# Mutating a nanobody against an Smr/MutS family protein

The target is an Smr/MutS family protein from a Chitinophagaceae bacterium: MGKIKIDLHDIYNNSRAIESVLQQAFNDAIAKKIKEIEIIPGKGSGQLKKKVQRFLQRPDIKKQYHRIENDAKNFGRLFVYFKF

The starting binder is a nanobody: QVQLQESGGGLVQAGGSLRLSCAASGRSFSLYTMGWFRQAPGKEREFVAAVNSGGGSTYYADSVKGRFTISRDNAKNTVFLQMNSLKPEDTAVYYCAGVIYAGDPRSPREFLYWGKGTQVTVSS

Structure prediction before any mutation:
């Protein structure tokens, strides 16, 4: 398995739930050495994307990943890449 | 990190019922989408049922819809599959699986954690 794919559309307006899911996805990726997380923003993509970007900019989170890609052509999907 | 253990498999006559259980270890069980998959000899692992992390949405393969019911008990870190009106075609090893917020809860490639499986055999 080379990637974790998460769809946040059911919780797009719940900042605490979004943070919990993202934190657990990072924990799982690191534990299983998964090189990629794909984050599907769903409904309310502007507000959801801001919440995801805020999480990714935390200093303790930034040091865990290698780079981020934003693919606007796929409805604003975000890709997080790890280096193990 | 997360370990899954299935139980409840066995031999049953066609038309009968079985209830499978999957015990999960680890924290944050409520954040996981949980699923059941099955694999018959010589065939690929196929989707049976899934329940989202919130428990409000359930998904079923067409071949089991109306006969199988997935449910979860977050207090006990357990997911269940109630299997009624069993057919010989349901004979397989049944696997419990979990992943944090799946993008496609029907694909085995989307699931990160897997149990070792429990055999279900339906005789005619």

Numbering is sequential along each chain, without an antibody scheme. Every structure and every effect on binding described here is computed, not measured.

The site combines a target helix, carrying Ser20, Val21, Gln24, Ala25, Asp28 and Lys32, with a strand running through Lys5, Ile6 and Asp7. The binder's CDR1 loop meets the helix, while CDR3 touches both and forms backbone hydrogen bonds with the strand. Each variant is made from and compared with the current lead, initially the starting binder, and its mutations are carried forward only if it takes over.

1. Binder Tyr113, which hydrogen-bonds to target Asp28 and rests against Asp28 and Lys32, changes to Phe. Predicted affinity decreases sharply, and no reliable binding pose emerges. Phe lacks only the hydroxyl, so the bond to the Asp28 carboxylate is probably an anchor.

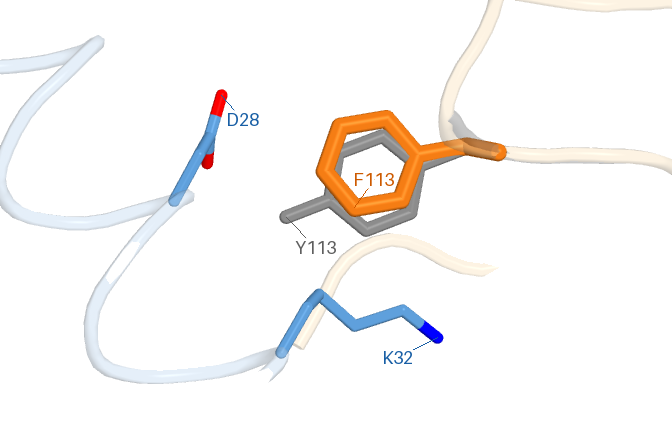
Tyr113 to Phe, overlaid on the earlier pose near target Asp28 and Lys32, with the old side chain gray, the new one orange and target residues blue. The close-ups each come from a single predicted structure, whose polar contacts are dashed; the text goes by what most predictions agree on, which may be fewer bonds.

2. This variant combines Ser28 to Gln with Ile100 to Val. Both old residues touch target Gln24, and Ile100 also reaches Ala25. The pair is predicted to be beneficial and becomes the current lead. Gln28 keeps the Gln24 contact, Val100 meets Val21 and Gln24, and binder Leu31 now reaches Gln24 too. The loops may settle better against the helix, though neither mutation can be credited alone.

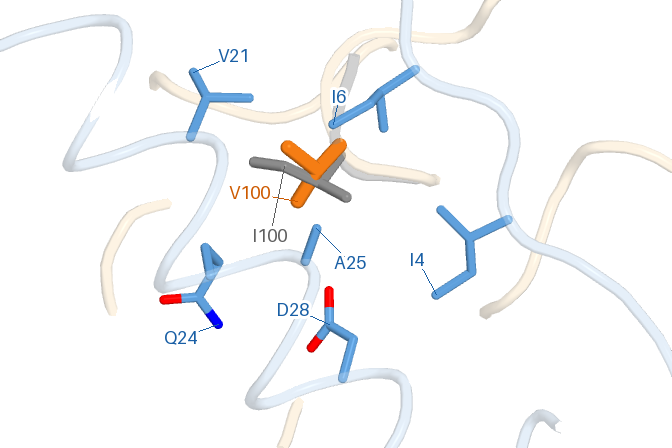
Ile100 to Val, near target Val21, Gln24 and Ala25.

3. Leu31 to Gly accompanies Tyr101 to Asn. Leu31 covers target Ser20, Val21 and Gln24, while Tyr101 touches Ile11 and Val21 and pairs its backbone with that of Asp7. The combination is predicted to be strongly deleterious, leaving the binder's placement uncertain. Shrinking both side chains plausibly removes too much packing around Val21.

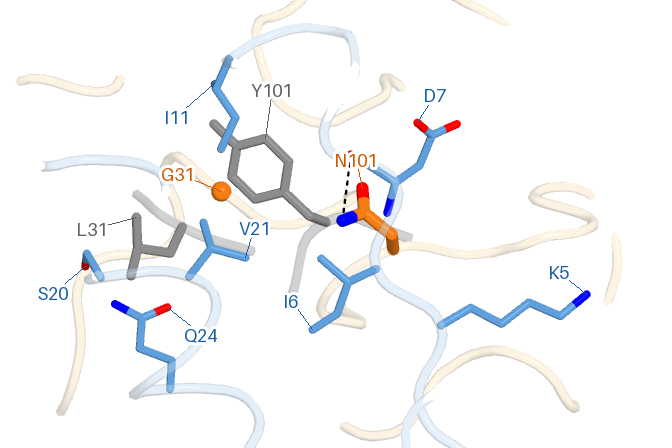
Tyr101 to Asn and Leu31 to Gly, with target Asp7, Ile11, Ser20 and Val21.

4. Tyr101 to Ile alone replaces the ring beside target Ile11 and Val21. A large decrease in predicted affinity follows. Ile101 touches Asp7, Ile11 and Val21, but the backbone bonds from binder 101 to Asp7 and from Gly103 to Lys5 disappear. Branching close to the backbone may disturb the pairing with the strand.

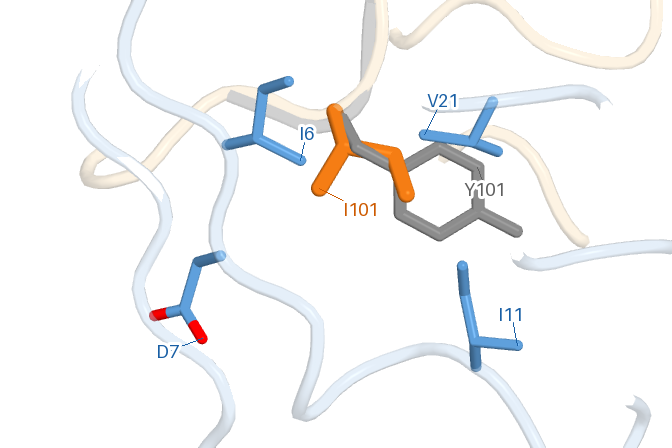
Tyr101 to Ile, beside target Asp7, Ile11 and Val21.

5. Leu31 to Phe and Val100 to Ala alter two residues that lie against target Val21 and Gln24. Predicted affinity decreases steeply, with no dependable pose. The ring might crowd the helix, or Ala might leave a gap; this variant cannot distinguish the two.

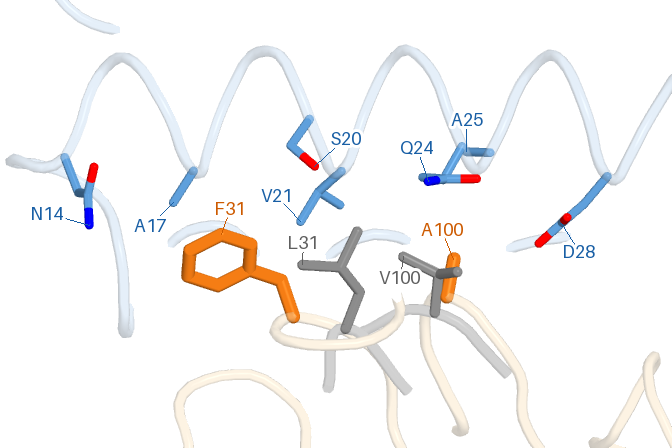
Leu31 to Phe and Val100 to Ala, with target Ser20, Val21 and Gln24.

6. Asn52 to Ser, in CDR2, comes with Leu112 to Glu. Asn52 only grazes target Asp10, whereas Leu112 sits among Ile4, Asp28, Lys32 and Ile34. Together they are predicted to be highly deleterious, and the complex is poorly defined. A likely cause is putting a negative charge in a partly hydrophobic spot beside Asp28.

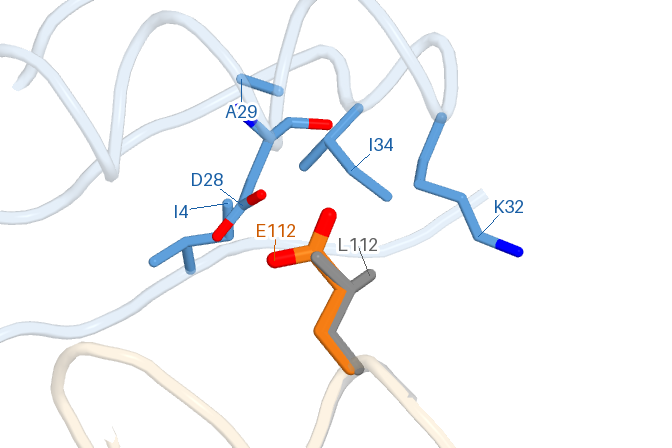
Leu112 to Glu, overlaid on the earlier pose among target Ile4, Asp28, Lys32 and Ile34.

7. Leu112 to Ile changes only the branching of the side chain in that same spot. Predicted affinity decreases. Ile112 retains target Ile4, Asp28 and Ile34 but misses Lys32, suggesting that shape matters here as well as hydrophobicity.

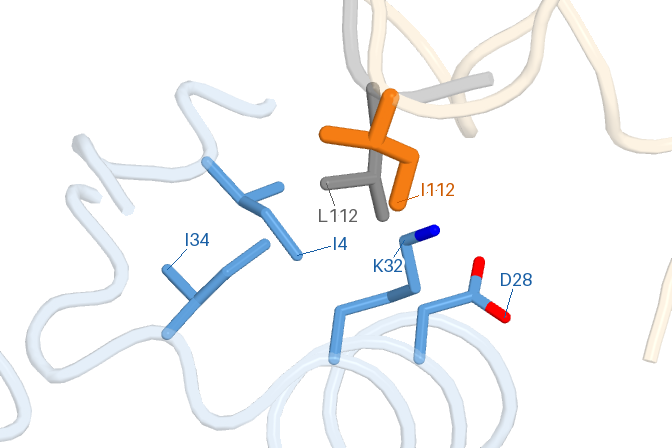
Leu112 to Ile, among target Ile4, Asp28, Lys32 and Ile34.

8. Tyr101 to Gln replaces the ring on target Ile11 and Val21 with a flexible amide. Predicted affinity increases, making this the current lead. Gln101 lies against Ile6 and Val21, preserves the backbone pairing with Asp7 and adds a side-chain hydrogen bond to that residue's backbone. Binder Val100 gains target Ala25, while Leu112 loses Ile4. The extra bond to the strand may explain the gain.

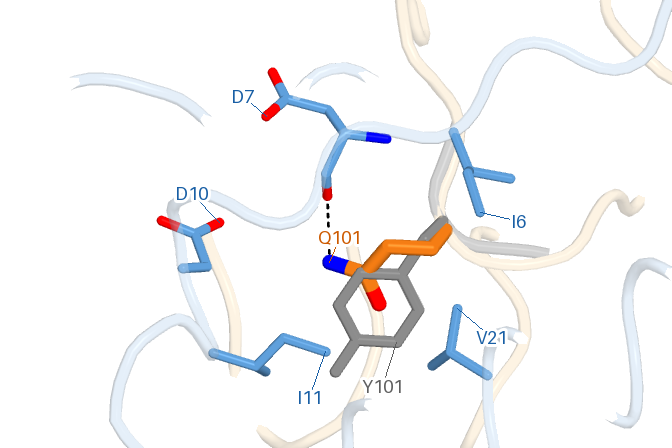
Tyr101 to Gln, beside target Ile6, Asp7 and Val21.

9. Ala102 to Glu is paired with Gly103 to Met. Ala102 brushes target Lys5 and Asp7, and Gly103 bonds backbone to backbone with Lys5. The variant is predicted to be strongly deleterious. Glu102 hardly reaches Lys5, and Met103 contacts Asp7 and Ile40, but the backbone pairing at both 101 and 103 is lost. Binder Leu112 also trades Lys32 for Ile4, so CDR3 may have shifted.

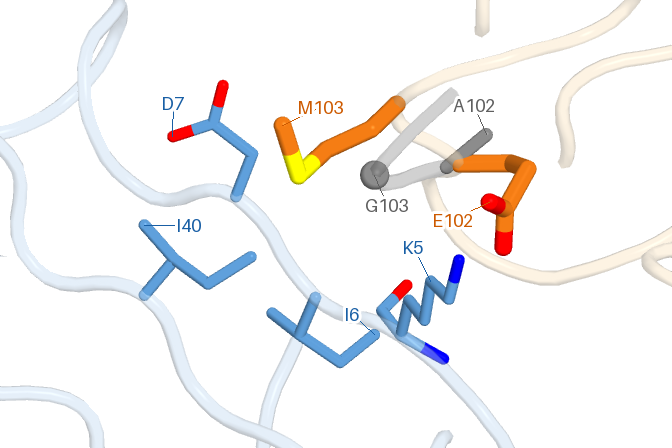
Gly103 to Met and Ala102 to Glu, with target Lys5, Asp7 and Ile40.

10. Val100 to Ile joins Tyr113 to Trp. Val100 touches target Val21, Gln24 and Ala25; Tyr113 bonds to Asp28 and touches Lys32. The pair is predicted to be deleterious. Both new residues keep those contacts, yet binder Leu31 loses Gln24 and Gln101 loses its side-chain bond to Asp7. Added bulk may nudge the neighboring residues out of place.

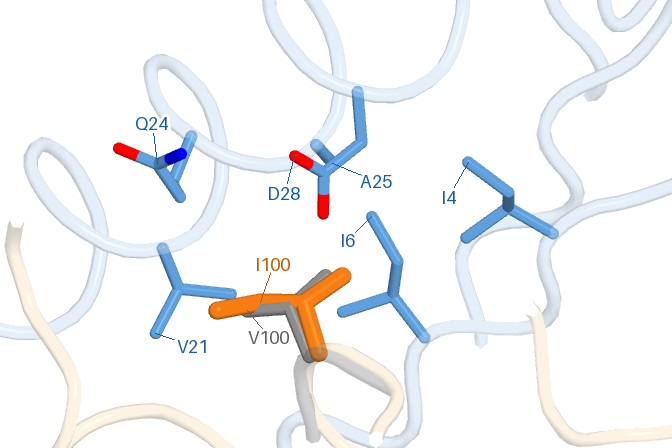
Val100 to Ile, near target Val21, Gln24 and Ala25.

11. Gly103 to His adds a side chain where the binder's backbone bonds to target Lys5. Predicted affinity decreases. His103 only skims Lys5, Gln101 loses its backbone pairing with Asp7, and Val100 parts from Val21 and Ala25. His seems to unsettle the loop while offering little contact in return.

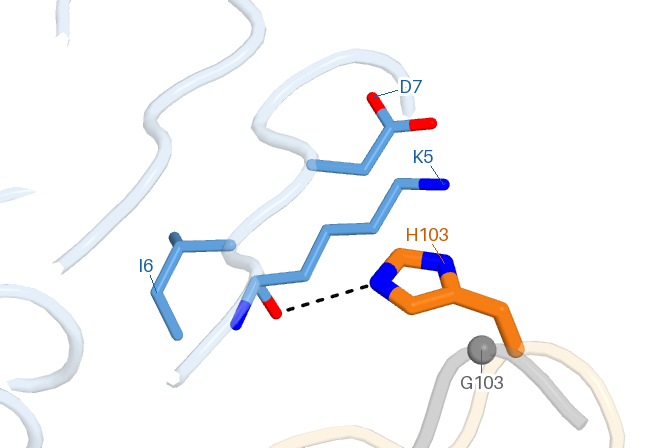
Gly103 to His near target Lys5, Ile6 and Asp7, with the old binder overlaid on the new pose.

12. The mutations here are Tyr32 to Glu and Asn52 to Glu. Tyr32 hydrogen-bonds to target Gln24 and Asp28, and Asn52 lightly touches Asp10. The effect is predicted to be severely deleterious, and no trustworthy pose remains. Each new carboxylate would lie near a target Asp, so repulsion probably compounds the loss of the Tyr32 bonds.

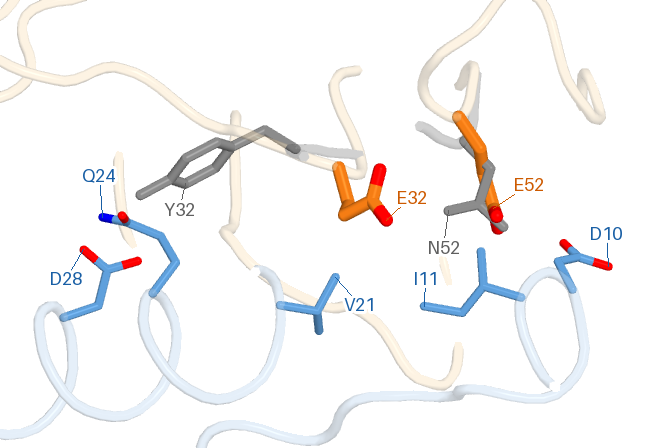
Tyr32 to Glu and Asn52 to Glu, overlaid on the earlier pose with target Asp10, Gln24 and Asp28.

13. Gly103 to Tyr comes with Ser107 to Asp. Gly103 pairs with the backbone of target Lys5, while Ser107 has no consistent contact. Predicted affinity increases, and both mutations enter the current lead. Tyr103 gives up the backbone bond but lies across Lys5, Asp7 and Ile40 and hydrogen-bonds to Arg77, with the Gln101 bonds intact. Asp107 makes no lasting contact either, so Tyr103 is the likelier contributor, though it is not introduced alone.

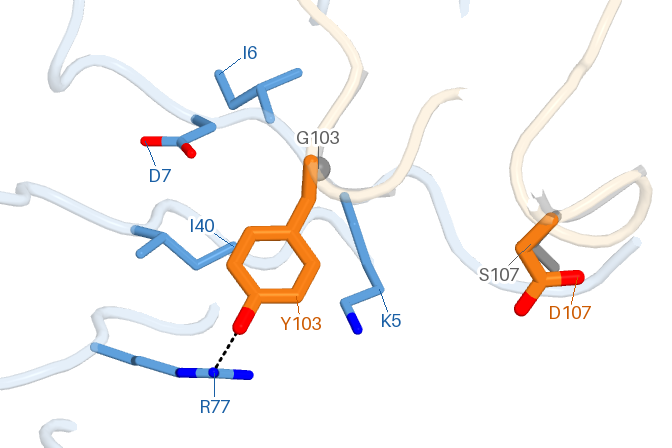
Gly103 to Tyr and Ser107 to Asp, with target Lys5, Asp7, Ile40 and Arg77.

14. Tyr113 to Lys puts a positive charge where the tyrosine meets target Asp28 and Lys32. Predicted affinity decreases greatly, and the binder cannot be placed with confidence. Lys could in principle pair with Asp28, but it lacks the ring and hydroxyl and may be repelled by Lys32.

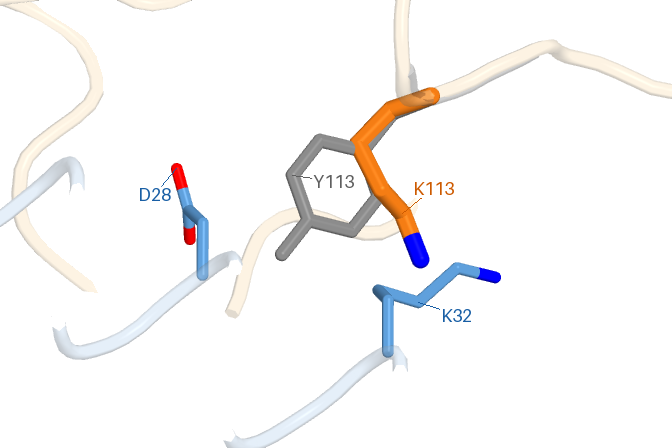
Tyr113 to Lys, overlaid on the earlier pose beside target Asp28 and Lys32.

15. Gln101 to Asn and Leu112 to Val each shorten a side chain. Gln101 bonds to target Asp7 and touches Val21; Leu112 contacts Met1, Asp28, Lys32 and Ile34. This is predicted to be strongly deleterious, with no well-defined pose. The chemistry is conserved, so lost reach at either position is a reasonable explanation.

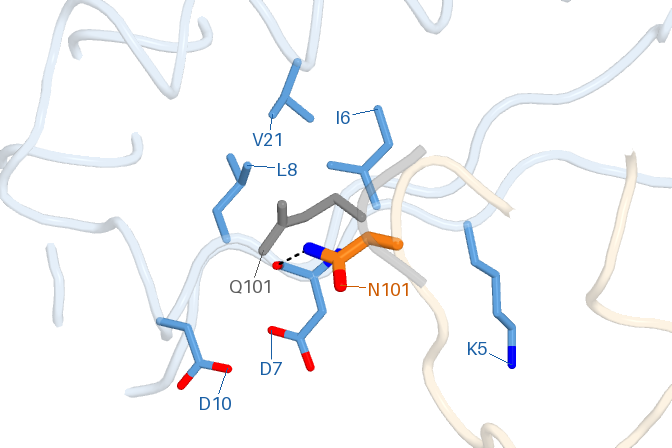
Gln101 to Asn, near target Ile6, Asp7 and Val21.

16. Leu31 to Val is combined with Glu110 to Ile. Leu31 rests on target Ser20, Val21 and Gln24, and Glu110 forms a salt bridge with Lys5. Predicted affinity decreases sharply. Val31 keeps the helix contacts, but Ile110 no longer engages the target and binder Tyr103 loses its bond to Arg77. This points toward the missing salt bridge, without excluding an effect of Val31.

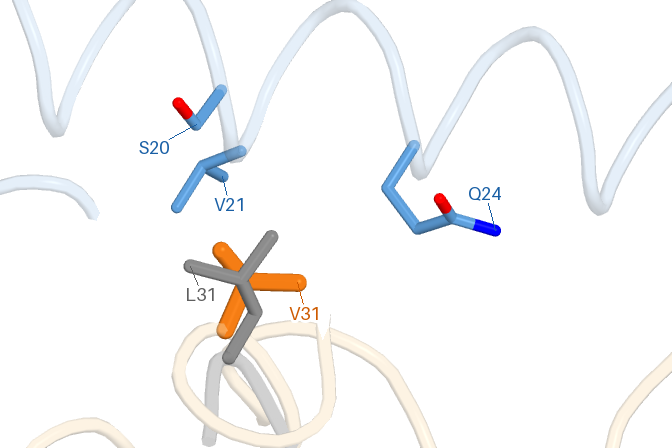
Leu31 to Val, against target Ser20, Val21 and Gln24.

17. Gln101 to Tyr and Tyr103 to Ile replace the side chains that hydrogen-bond to target Asp7 and Arr77's guanidinium-bearing loop position, Arg77. The pair is predicted to be highly deleterious, and the pose is unreliable. Earlier leads accommodate Tyr101, so Ile103 or the combination seems the more likely cause.

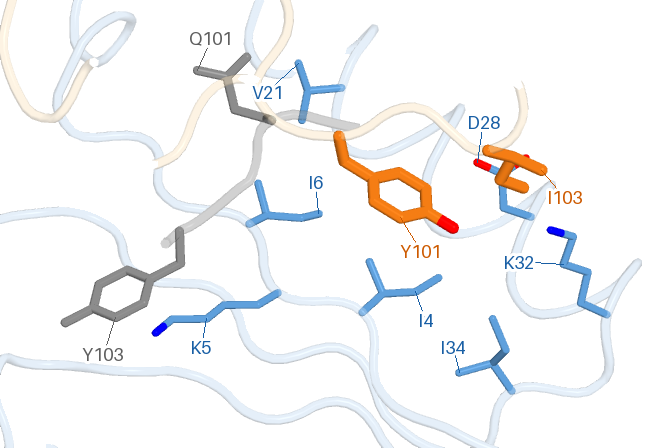
Gln101 to Tyr and Tyr103 to Ile, with target Lys5, Ile6, Val21 and Asp28.

18. Tyr103 to Asn swaps the residue spanning target Lys5, Asp7, Ile40 and Arg77 for a short amide. The decrease in predicted affinity is large, and no convincing pose is found. Asn is probably too small to cover this surface and reach Arg77, and binder Asp107, still present, does not compensate.

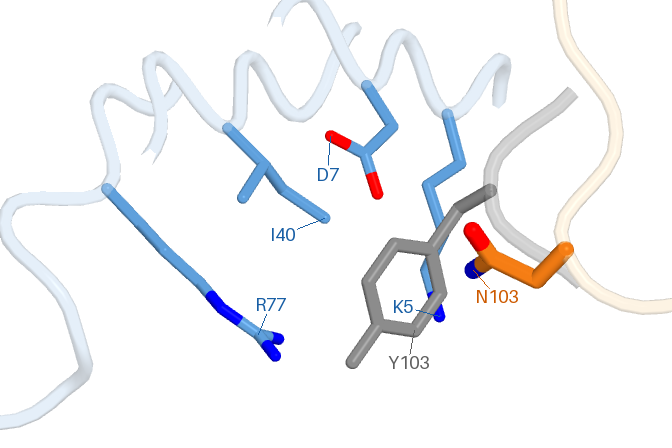
Tyr103 to Asn, near target Lys5, Asp7, Ile40 and Arg77.

The best design overall is variant 13, predicted to bind far better than the start. It carries Ser28 to Gln, Ile100 to Val, Tyr101 to Gln, Gly103 to Tyr and Ser107 to Asp.

Its sequence is: QVQLQESGGGLVQAGGSLRLSCAASGRQFSLYTMGWFRQAPGKEREFVAAVNSGGGSTYYADSVKGRFTISRDNAKNTVFLQMNSLKPEDTAVYYCAGVVQAYDPRDPREFLYWGKGTQVTVSS

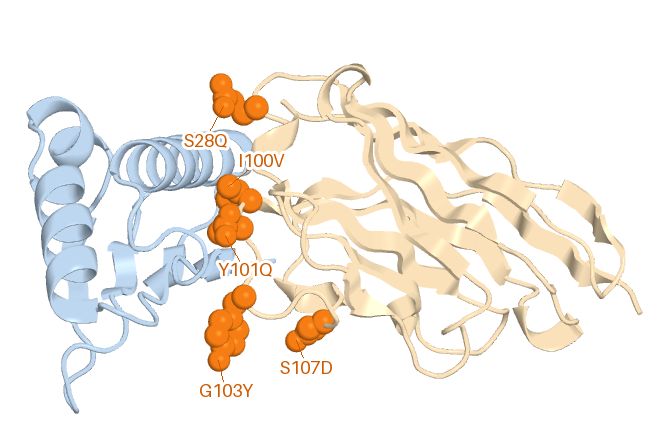
The final complex, with the target pale blue, the binder pale orange and side chains that differ from the start as orange spheres.

Along the target's strand, the predictions favor Gln at binder position 101, bonding to Asp7 through both backbone and side chain, and Tyr at 103, covering Ile40 and reaching Arg77. They also appear to favor Glu110 opposite target Lys5. Around target Asp28, Lys32 and Ile34, they favor a hydroxyl-bearing ring at 113 and the shape of Leu at 112. Binder Tyr32 bonding to the helix, and medium-sized aliphatic residues at 31 and 100 over target Val21, complete the interface, though the evidence for these comes from paired mutations.

The predictions argue against disturbing the backbone pairing with Asp7 or removing the Tyr113 hydroxyl. With less certainty about individual residues, they also disfavor shortening side chains that already fit and placing acidic groups next to target Asp28.